# Designing an antibody against a Mesorhizobium DUF982 protein

The target is a DUF982 domain-containing protein from Mesorhizobium, possibly just one domain of it. The site spans helices and loops and mixes charged, polar and hydrophobic residues.

Target sequence: MENNRFETPVTVKSATAGPNQLLRSAREASDYLLNSWPGKRSPKHREALQACHDALAGDKPAMNARRAFIAAAREVNVFVSDKAPA

Starting antibody Fv: VH: QVQLVQSGAEVKKPGASVKVSCKASGYTFEIYFLHWVRQAPGQGLEWMGWILSPLGTANYAQKVQGRVTMTADTSTSTAYMDLRSLRSDDTAVYYCARDSYDITIYVWGQGTTVTVSS VL: DIVMTQTPLSLSVTPGQPASISCKSSQSLLLYNAGPQLYWYLQKPGQPPQLLIYEASKRYSGVPDRFSGSGSGTDFTLKISRVEAEDVGIYYCMQDLLSLLTFGQGTKVEIK

Structure prediction before any mutation:
Amino acid sequence: MENNRFETPVTVKSATAGPNQLLRSAREASDYLLNSWPGKRSPKHREALQACHDALAGDKPAMNARRAFIAAAREVNVFVSDKAPA
Amino acid sequence: QVQLVQSGAEVKKPGASVKVSCKASGYTFEIYFLHWVRQAPGQGLEWMGWILSPLGTANYAQKVQGRVTMTADTSTSTAYMDLRSLRSDDTAVYYCARDSYDITIYVWGQGTTVTVSS
Amino acid sequence: DIVMTQTPLSLSVTPGQPASISCKSSQSLLLYNAGPQLYWYLQKPGQPPQLLIYEASKRYSGVPDRFSGSGSGTDFTLKISRVEAEDVGIYYCMQDLLSLLTFGQGTKVEIK
Repeated sequence: MENNRFETPVTVKSATAGPNQLLRSAREASDYLLNSWPGKRSPKHREALQACHDALAGDKPAMNARRAFIAAAREVNVFVSDKAPA
Repeated sequence: QVQLVQSGAEVKKPGASVKVSCKASGYTFEIYFLHWVRQAPGQGLEWMGWILSPLGTANYAQKVQGRVTMTADTSTSTAYMDLRSLRSDDTAVYYCARDSYDITIYVWGQGTTVTVSS
Repeated sequence: DIVMTQTPLSLSVTPGQPASISCKSSQSLLLYNAGPQLYWYLQKPGQPPQLLIYEASKRYSGVPDRFSGSGSGTDFTLKISRVEAEDVGIYYCMQDLLSLLTFGQGTKVEIK
């Protein structure tokens, strides 16, 4: 498996004002950080990329990537929810 | 401050491959985007792709997809661009270029001239 | 692909006079929570390109204040208030909206 799934998905705003995106894995979070990031590439952005990479390599839990991603997303105000959709 | 120093000029025949290197000094970031941009004689700038070092993820421009491989060696702070199945229209100056923290392509290498002729 | 269109492609200027270069993108370059993802580069004769402007209007460190950028969305302008001999070269706009970069065709600026 090339990605590690989150126990609960993370919802973020679209970089280009489209509908919100639901991210279910370290792979999807990494793709967002790389290709859709709508703000500054801060130290938290780099920490999130590293945590996603570590999860995909099997070196660290997906939970670490999820936490780091949420911290970066909050910093640039794209975080919407850390709860499963209804 | 980052300086990018590229390998020397290359002369190749059609069908061959070329591998251009780009060595960084003064670099302070653990994770960074490195781009390759080429310029044919008398022409504009053409983006070829980026590599995210040290993670190894790369993204290539559609025009060169399938013929290019970008790699990085963190132990030597050197990135590589390997272009295969060369054609005469690959004759160009090849630049490496690097992002800062939040500014895309803020520093460029000196360029590497690749000439493809029969 | 986002197409970047520059006008004019060539510009001949008397020293000390202003110059203006237009760059139009095929779609909006505005990111959520960030400025326009539009860059300007100058390539002087025999040199690699160098960064002038990022986020459409922000001058990079060491760039003289005679250079200014403006615009948002799809229409962007680079202005040089008084052209000097050292400003000769080819100017490129570039977009980095979603990490798939494209350059304009370039605008050659010459001294009359």

Binder residues are marked HC (heavy chain) or LC (light chain), and unmarked residues belong to the target. Numbering is sequential along each chain. However plausible they look, all structures and binding effects here are computed, not measured. Each design is compared with the baseline, the best design so far.

## 1. LC L98F

Problem: The starting antibody has no reliable pose, so LC Leu98 has no known partners. What does LC L98F do?

Solution: Predicted affinity rises, and this becomes the baseline. LC Phe98 rests against Ala15, and its broad ring may give the antibody a foothold.

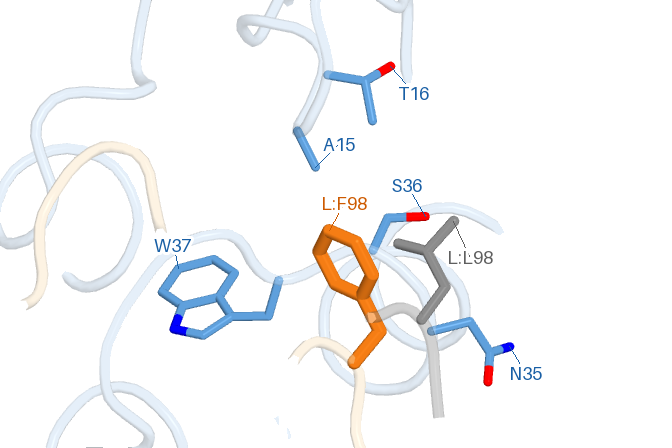
LC L98F (old side chain gray, new orange) with target Ala15, Ser36 and Trp37 in blue. Dashes in these pictures mark polar contacts in a single prediction; the text follows the consensus of the predictions, so the two can differ.

## 2. HC W50E

Problem: HC Trp50 lies against Leu34. How does HC W50E fare?

Solution: It is predicted to impair binding, and the baseline stays. No dependable pose remains, probably because a charged glutamate is a poor partner for leucine.

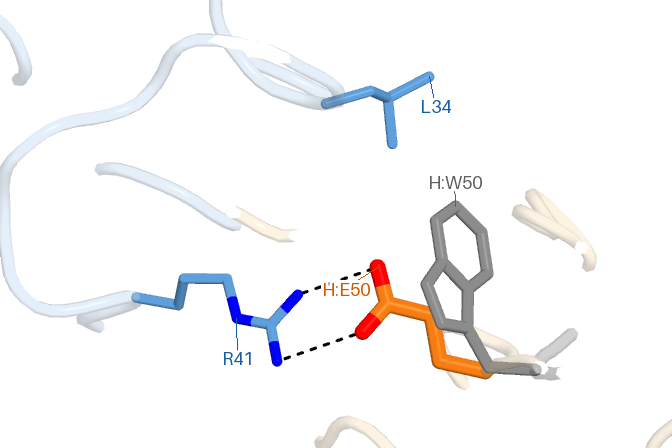
HC W50E with target Leu34 and Arg41.

## 3. HC L55N and LC N33Y

Problem: HC Leu55 contacts Leu49, Gln50 and His53, while LC Asn33 touches Val76 and hydrogen-bonds to its backbone. What follows from HC L55N with LC N33Y?

Solution: The predicted effect is negative, so neither is kept. The pose becomes uncertain, perhaps through lost hydrophobic contact, a lost hydrogen bond, or both.

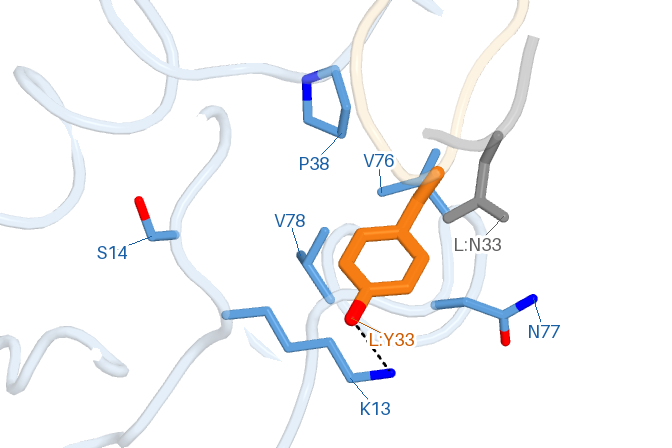
LC N33Y with target Val76, Asn77 and Val78.

## 4. HC N59E

Problem: HC Asn59 only grazes Asn35. Does HC N59E matter?

Solution: The design is less likely to bind, by the model, and is dropped. It cannot be placed reliably, which so faint a contact does not explain.

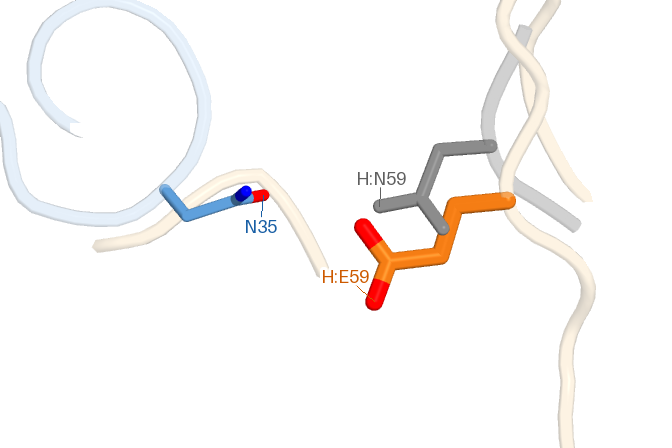
HC N59E with target Asn35.

## 5. LC Y32F and LC A34N

Problem: LC Tyr32 hydrogen-bonds to Lys13 and contacts Asn77 and Val78, and LC Ala34 touches Lys40. What do LC Y32F and LC A34N do?

Solution: Predicted affinity rises sharply, and both enter the baseline. LC Phe32 nestles against Lys13, Pro38 and Val78, its backbone hydrogen-bonding to Asn77. LC Asn34 meets Gly39 and Val76, hydrogen-bonding to the latter's backbone. LC Gln37 and LC Leu97 also gain contacts, though LC Glu55 loses its salt bridge to Lys40. The pair probably fits the target's loops better, but neither mutation can be credited alone.

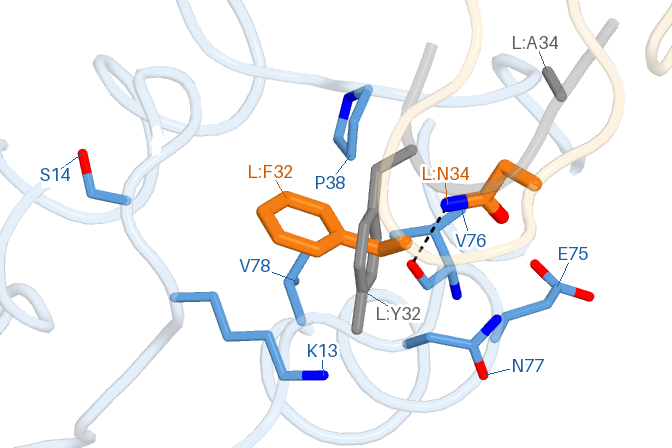
LC Y32F and LC A34N with target Lys13, Pro38, Val76, Asn77 and Val78.

## 6. LC N33H and LC L97V

Problem: LC Asn33 now brushes Asn77, and LC Leu97 leans on Pro38. How do LC N33H and LC L97V compare with the baseline?

Solution: They are expected to reduce affinity greatly and are discarded. LC His33 reaches Val76, but LC Val97 has no lasting contact, and LC Asn34 and LC Gln37 leave Gly39. The hold on that target loop seems to loosen.

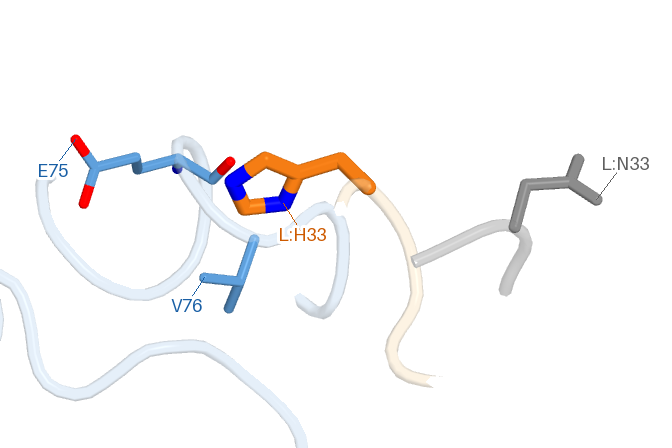
LC N33H with target Glu75 and Val76, the old binder overlaid on the new pose.

## 7. HC F33E and HC D102Q

Problem: HC Phe33 sits against Arg41 and His45, and HC Asp102 forms a salt bridge with Lys40. What happens with HC F33E and HC D102Q?

Solution: Predicted affinity falls steeply, and the baseline stands. No trustworthy pose emerges, plausibly because an aromatic contact and a charge pair vanish together.

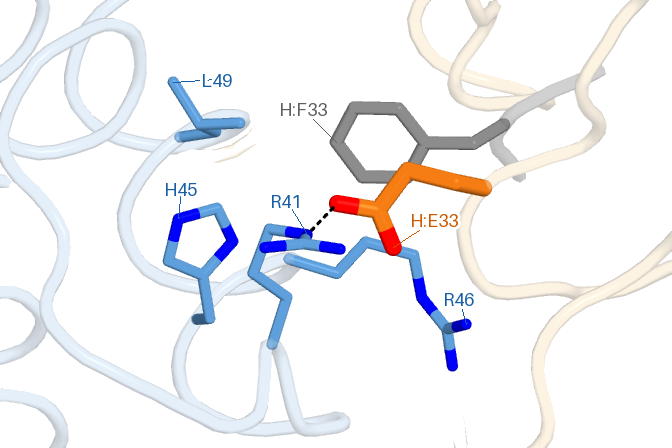
HC F33E with target Arg41, His45, Arg46 and Leu49.

## 8. HC T104S and LC F32Y

Problem: HC Thr104 skims Arg41, while LC Phe32 engages Lys13, Pro38, Asn77 and Val78. What is the effect of HC T104S with LC F32Y?

Solution: The pair is predicted to impair binding and is set aside. HC Ser104 still skims Arg41, but LC Tyr32 packs only against Asn77. Its hydroxyl may unseat the ring, although HC backbone hydrogen bonds to Arg46 are also lost.

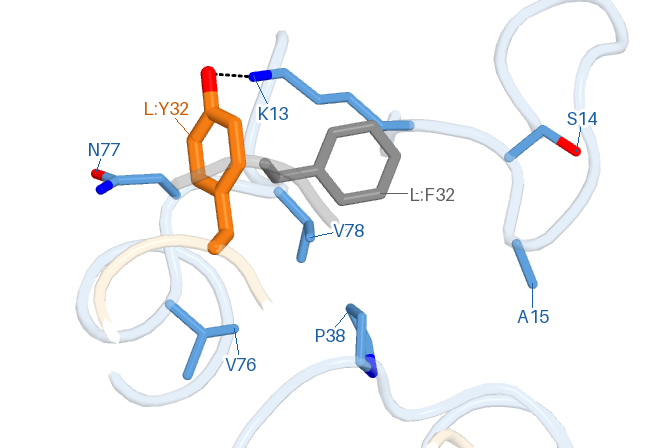
LC F32Y with target Lys13, Pro38, Asn77 and Val78.

## 9. HC F33S and HC D102E

Problem: HC Phe33 contacts Arg41 and His45, and HC Asp102 pairs with Lys40. What about HC F33S with HC D102E?

Solution: By the model, this design is far less likely to bind, so the baseline holds. The pose shifts, with HC Ser33 hydrogen-bonding to Arg41 and HC Glu102 scarcely reaching Lys40. Keeping the negative charge is apparently not enough; the ring, the acid's length or both may matter.

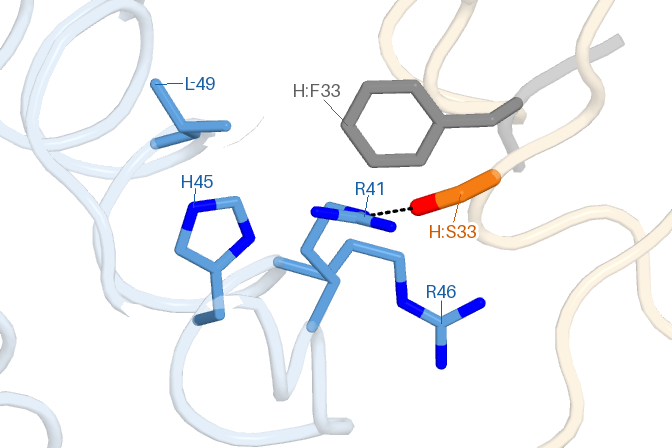
HC F33S with target Arg41, His45, Arg46 and Leu49.

## 10. HC Y101D and HC T104A

Problem: HC Tyr101 touches Pro43, its backbone hydrogen-bonding to Arg46, and HC Thr104 grazes Arg41. How do HC Y101D and HC T104A fare?

Solution: They are expected to enhance affinity, and both are carried forward. HC Asp101 keeps the old contacts and adds a salt bridge to Arg46, while HC Ala104 remains marginal. The charge pair is a likely reason, though it is not tested alone.

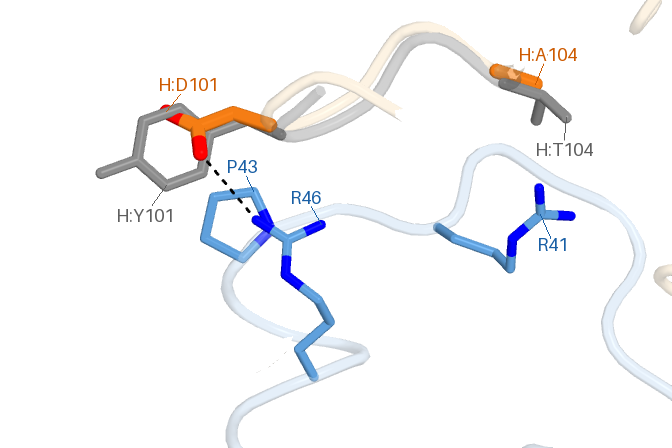
HC Y101D and HC T104A with target Arg41, Pro43 and Arg46.

## 11. HC I31T and LC L101Y

Problem: HC Ile31 packs against Arg46 and Gln50, its backbone bonding to Arg46, and LC Leu101 brushes Arg41. What do HC I31T and LC L101Y bring?

Solution: The predicted effect is strongly negative, and neither stays. LC Tyr101 hydrogen-bonds to Arg41, but HC Thr31 retains only the Arg46 packing, and HC Asp102 loses its Lys40 salt bridge. These losses probably outweigh the new bond.

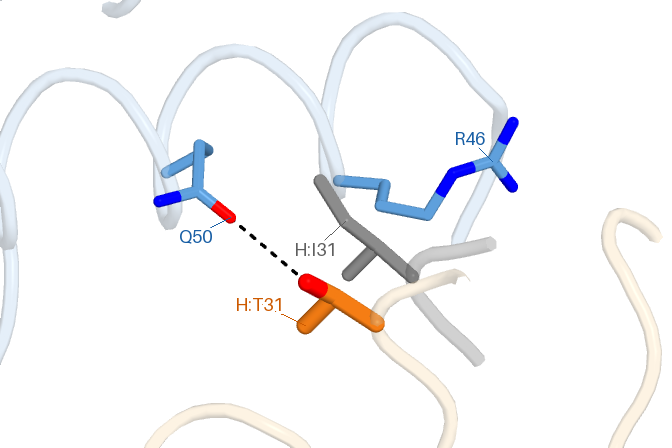
HC I31T with target Arg46 and Gln50.

## 12. HC L52I and HC P54V

Problem: HC Leu52 rests on Leu49, and HC Pro54 has no stable partner. What comes of HC L52I with HC P54V?

Solution: The pair is predicted to improve binding and joins the baseline. HC Ile52 only grazes Leu34 and Leu49, as HC Val54 does His53. The benefit may be indirect: HC Ile31 gains Leu49, HC Tyr32 gains Arg46, and HC Asp102 bonds backbone to backbone with Arg41, although HC Phe33 and HC Leu55 shed some contacts.

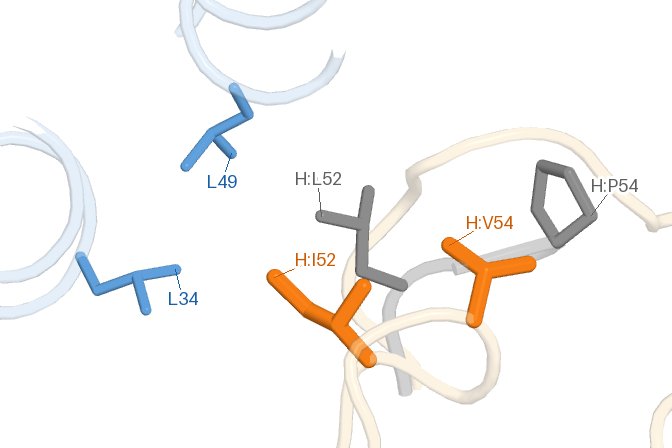
HC L52I and HC P54V with target Leu34 and Leu49.

## 13. LC S99A and LC L101A

Problem: LC Ser99 hydrogen-bonds to Arg41 and the Leu34 backbone, while LC Leu101 now lacks a consistent contact. What do LC S99A and LC L101A do?

Solution: Predicted affinity falls, leaving the baseline unchanged. LC Ala99 merely brushes both partners, and LC Ala101 finds none. The missing serine hydroxyl is the likeliest cause.

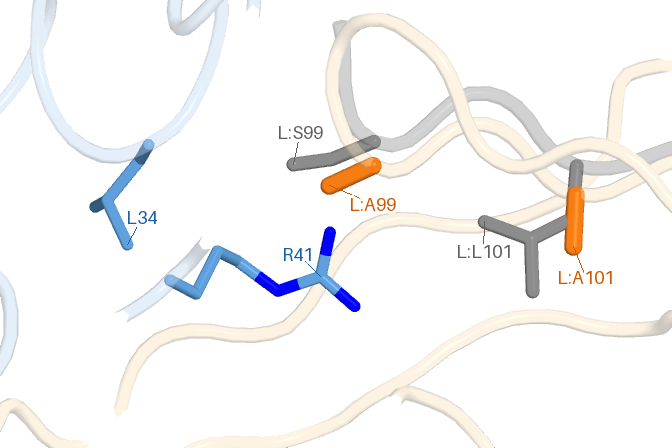
LC S99A and LC L101A with target Leu34 and Arg41.

## 14. HC I31A

Problem: HC Ile31 lies across Arg46, Leu49 and Gln50. How does HC I31A fare?

Solution: It is expected to reduce affinity and is not adopted. HC Ala31 offers only a backbone hydrogen bond to Arg46, suggesting that alanine is too short to cover this helix face.

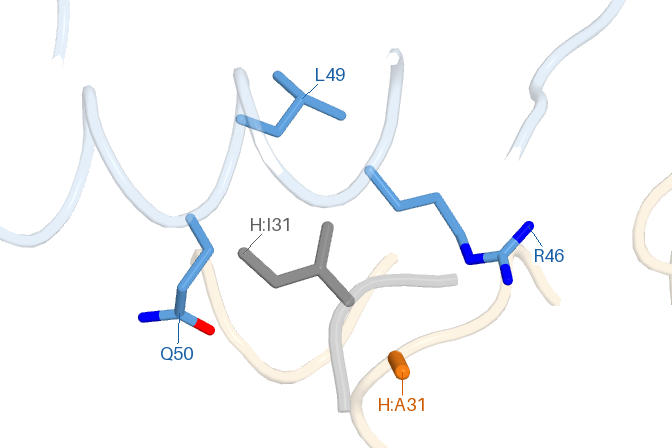
HC I31A with target Arg46, Leu49 and Gln50.

## 15. LC Q37A

Problem: LC Gln37 sits against Gly39 and Lys40. What does LC Q37A change?

Solution: Predicted affinity falls sharply, so glutamine stays. LC Ala37 makes no lasting contact, LC Leu97 leaves Pro38, and LC Phe98 loses its backbone hydrogen bond with Trp37. Glutamine may brace the light chain along this whole loop.

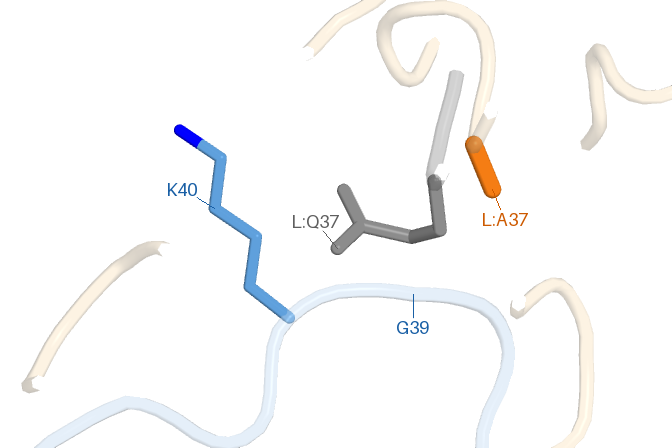
LC Q37A with target Gly39 and Lys40.

## 16. HC I31A and LC L100R

Problem: HC Ile31 contacts Arg46, Leu49 and Gln50, while LC Leu100 has no regular partner. What if HC I31A comes with LC L100R?

Solution: The design is less likely to bind, by the model, and is dropped. HC Ala31 touches only Arg46, and LC Arg100 finds no stable contact, so the lost packing apparently goes uncompensated.

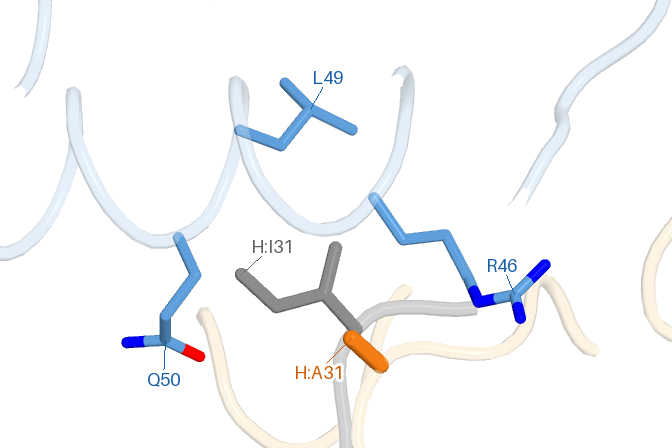
HC I31A beside target Arg46, Leu49 and Gln50.

## 17. HC I31A and LC N33G

Problem: HC Ile31 covers the same helix face, and LC Asn33 lightly touches Asn77. What results from HC I31A with LC N33G?

Solution: The predicted effect is negative, and the baseline remains. HC Ala31 has just a backbone hydrogen bond to Arg46, and LC Gly33 still grazes Asn77. Losing the isoleucine's packing is again the probable cause.

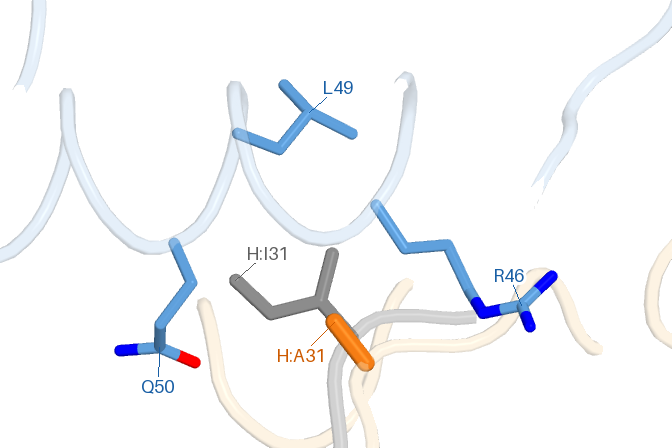
HC I31A near target Arg46, Leu49 and Gln50.

## What does this target want from a binder?

The best is design 12, which by the model is far more likely to bind than the start and has a confidently predicted interface. It carries HC L52I, P54V, Y101D and T104A, with LC Y32F, A34N and L98F.

Final sequence: VH: QVQLVQSGAEVKKPGASVKVSCKASGYTFEIYFLHWVRQAPGQGLEWMGWIISVLGTANYAQKVQGRVTMTADTSTSTAYMDLRSLRSDDTAVYYCARDSDDIAIYVWGQGTTVTVSS VL: DIVMTQTPLSLSVTPGQPASISCKSSQSLLLFNNGPQLYWYLQKPGQPPQLLIYEASKRYSGVPDRFSGSGSGTDFTLKISRVEAEDVGIYYCMQDLFSLLTFGQGTKVEIK

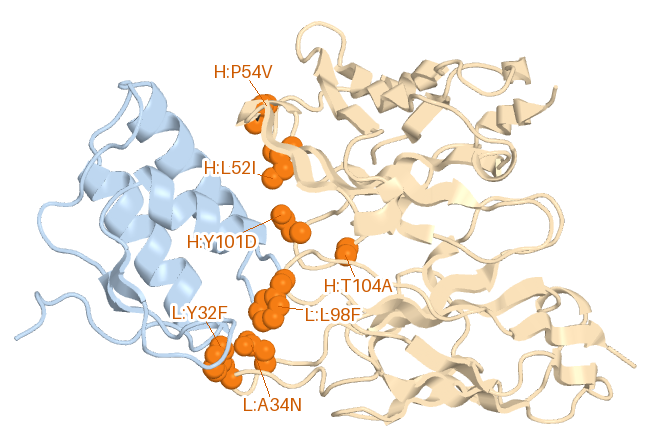
The final complex, with the target pale blue, the binder pale orange and mutated side chains as orange spheres.

Along the target's loops, the predictions favor aromatic rings and well-placed polar groups. LC Phe98 covers Ala15 and Ser36 to Pro38, and LC Phe32 sits among Lys13, Pro38 and Val78. LC Asn34 bonds to the Val76 backbone, LC Gln37 reaches Gly39 and Lys40, and LC Ser99 links Leu34 and Arg41.

For the basic residues, the predictions favor aspartates: HC Asp99 and LC Asp96 at Arg41, HC Asp101 at Arg46, and HC Asp102 beside Lys40. On the helices they favor hydrophobic bulk, with HC Trp50 and HC Phe33 on Leu34, HC Ile31 across Arg46, Leu49 and Gln50, and HC Leu55 on His53.

They disfavor trimming HC Ile31 or LC Gln37 to alanine, and placing glutamate at HC 50 or HC 59 despite the site's positive charge. Polar replacements for HC Phe33 or HC Leu55 and loss of the LC Ser99 hydroxyl also look unfavorable, though that evidence comes only from paired mutations.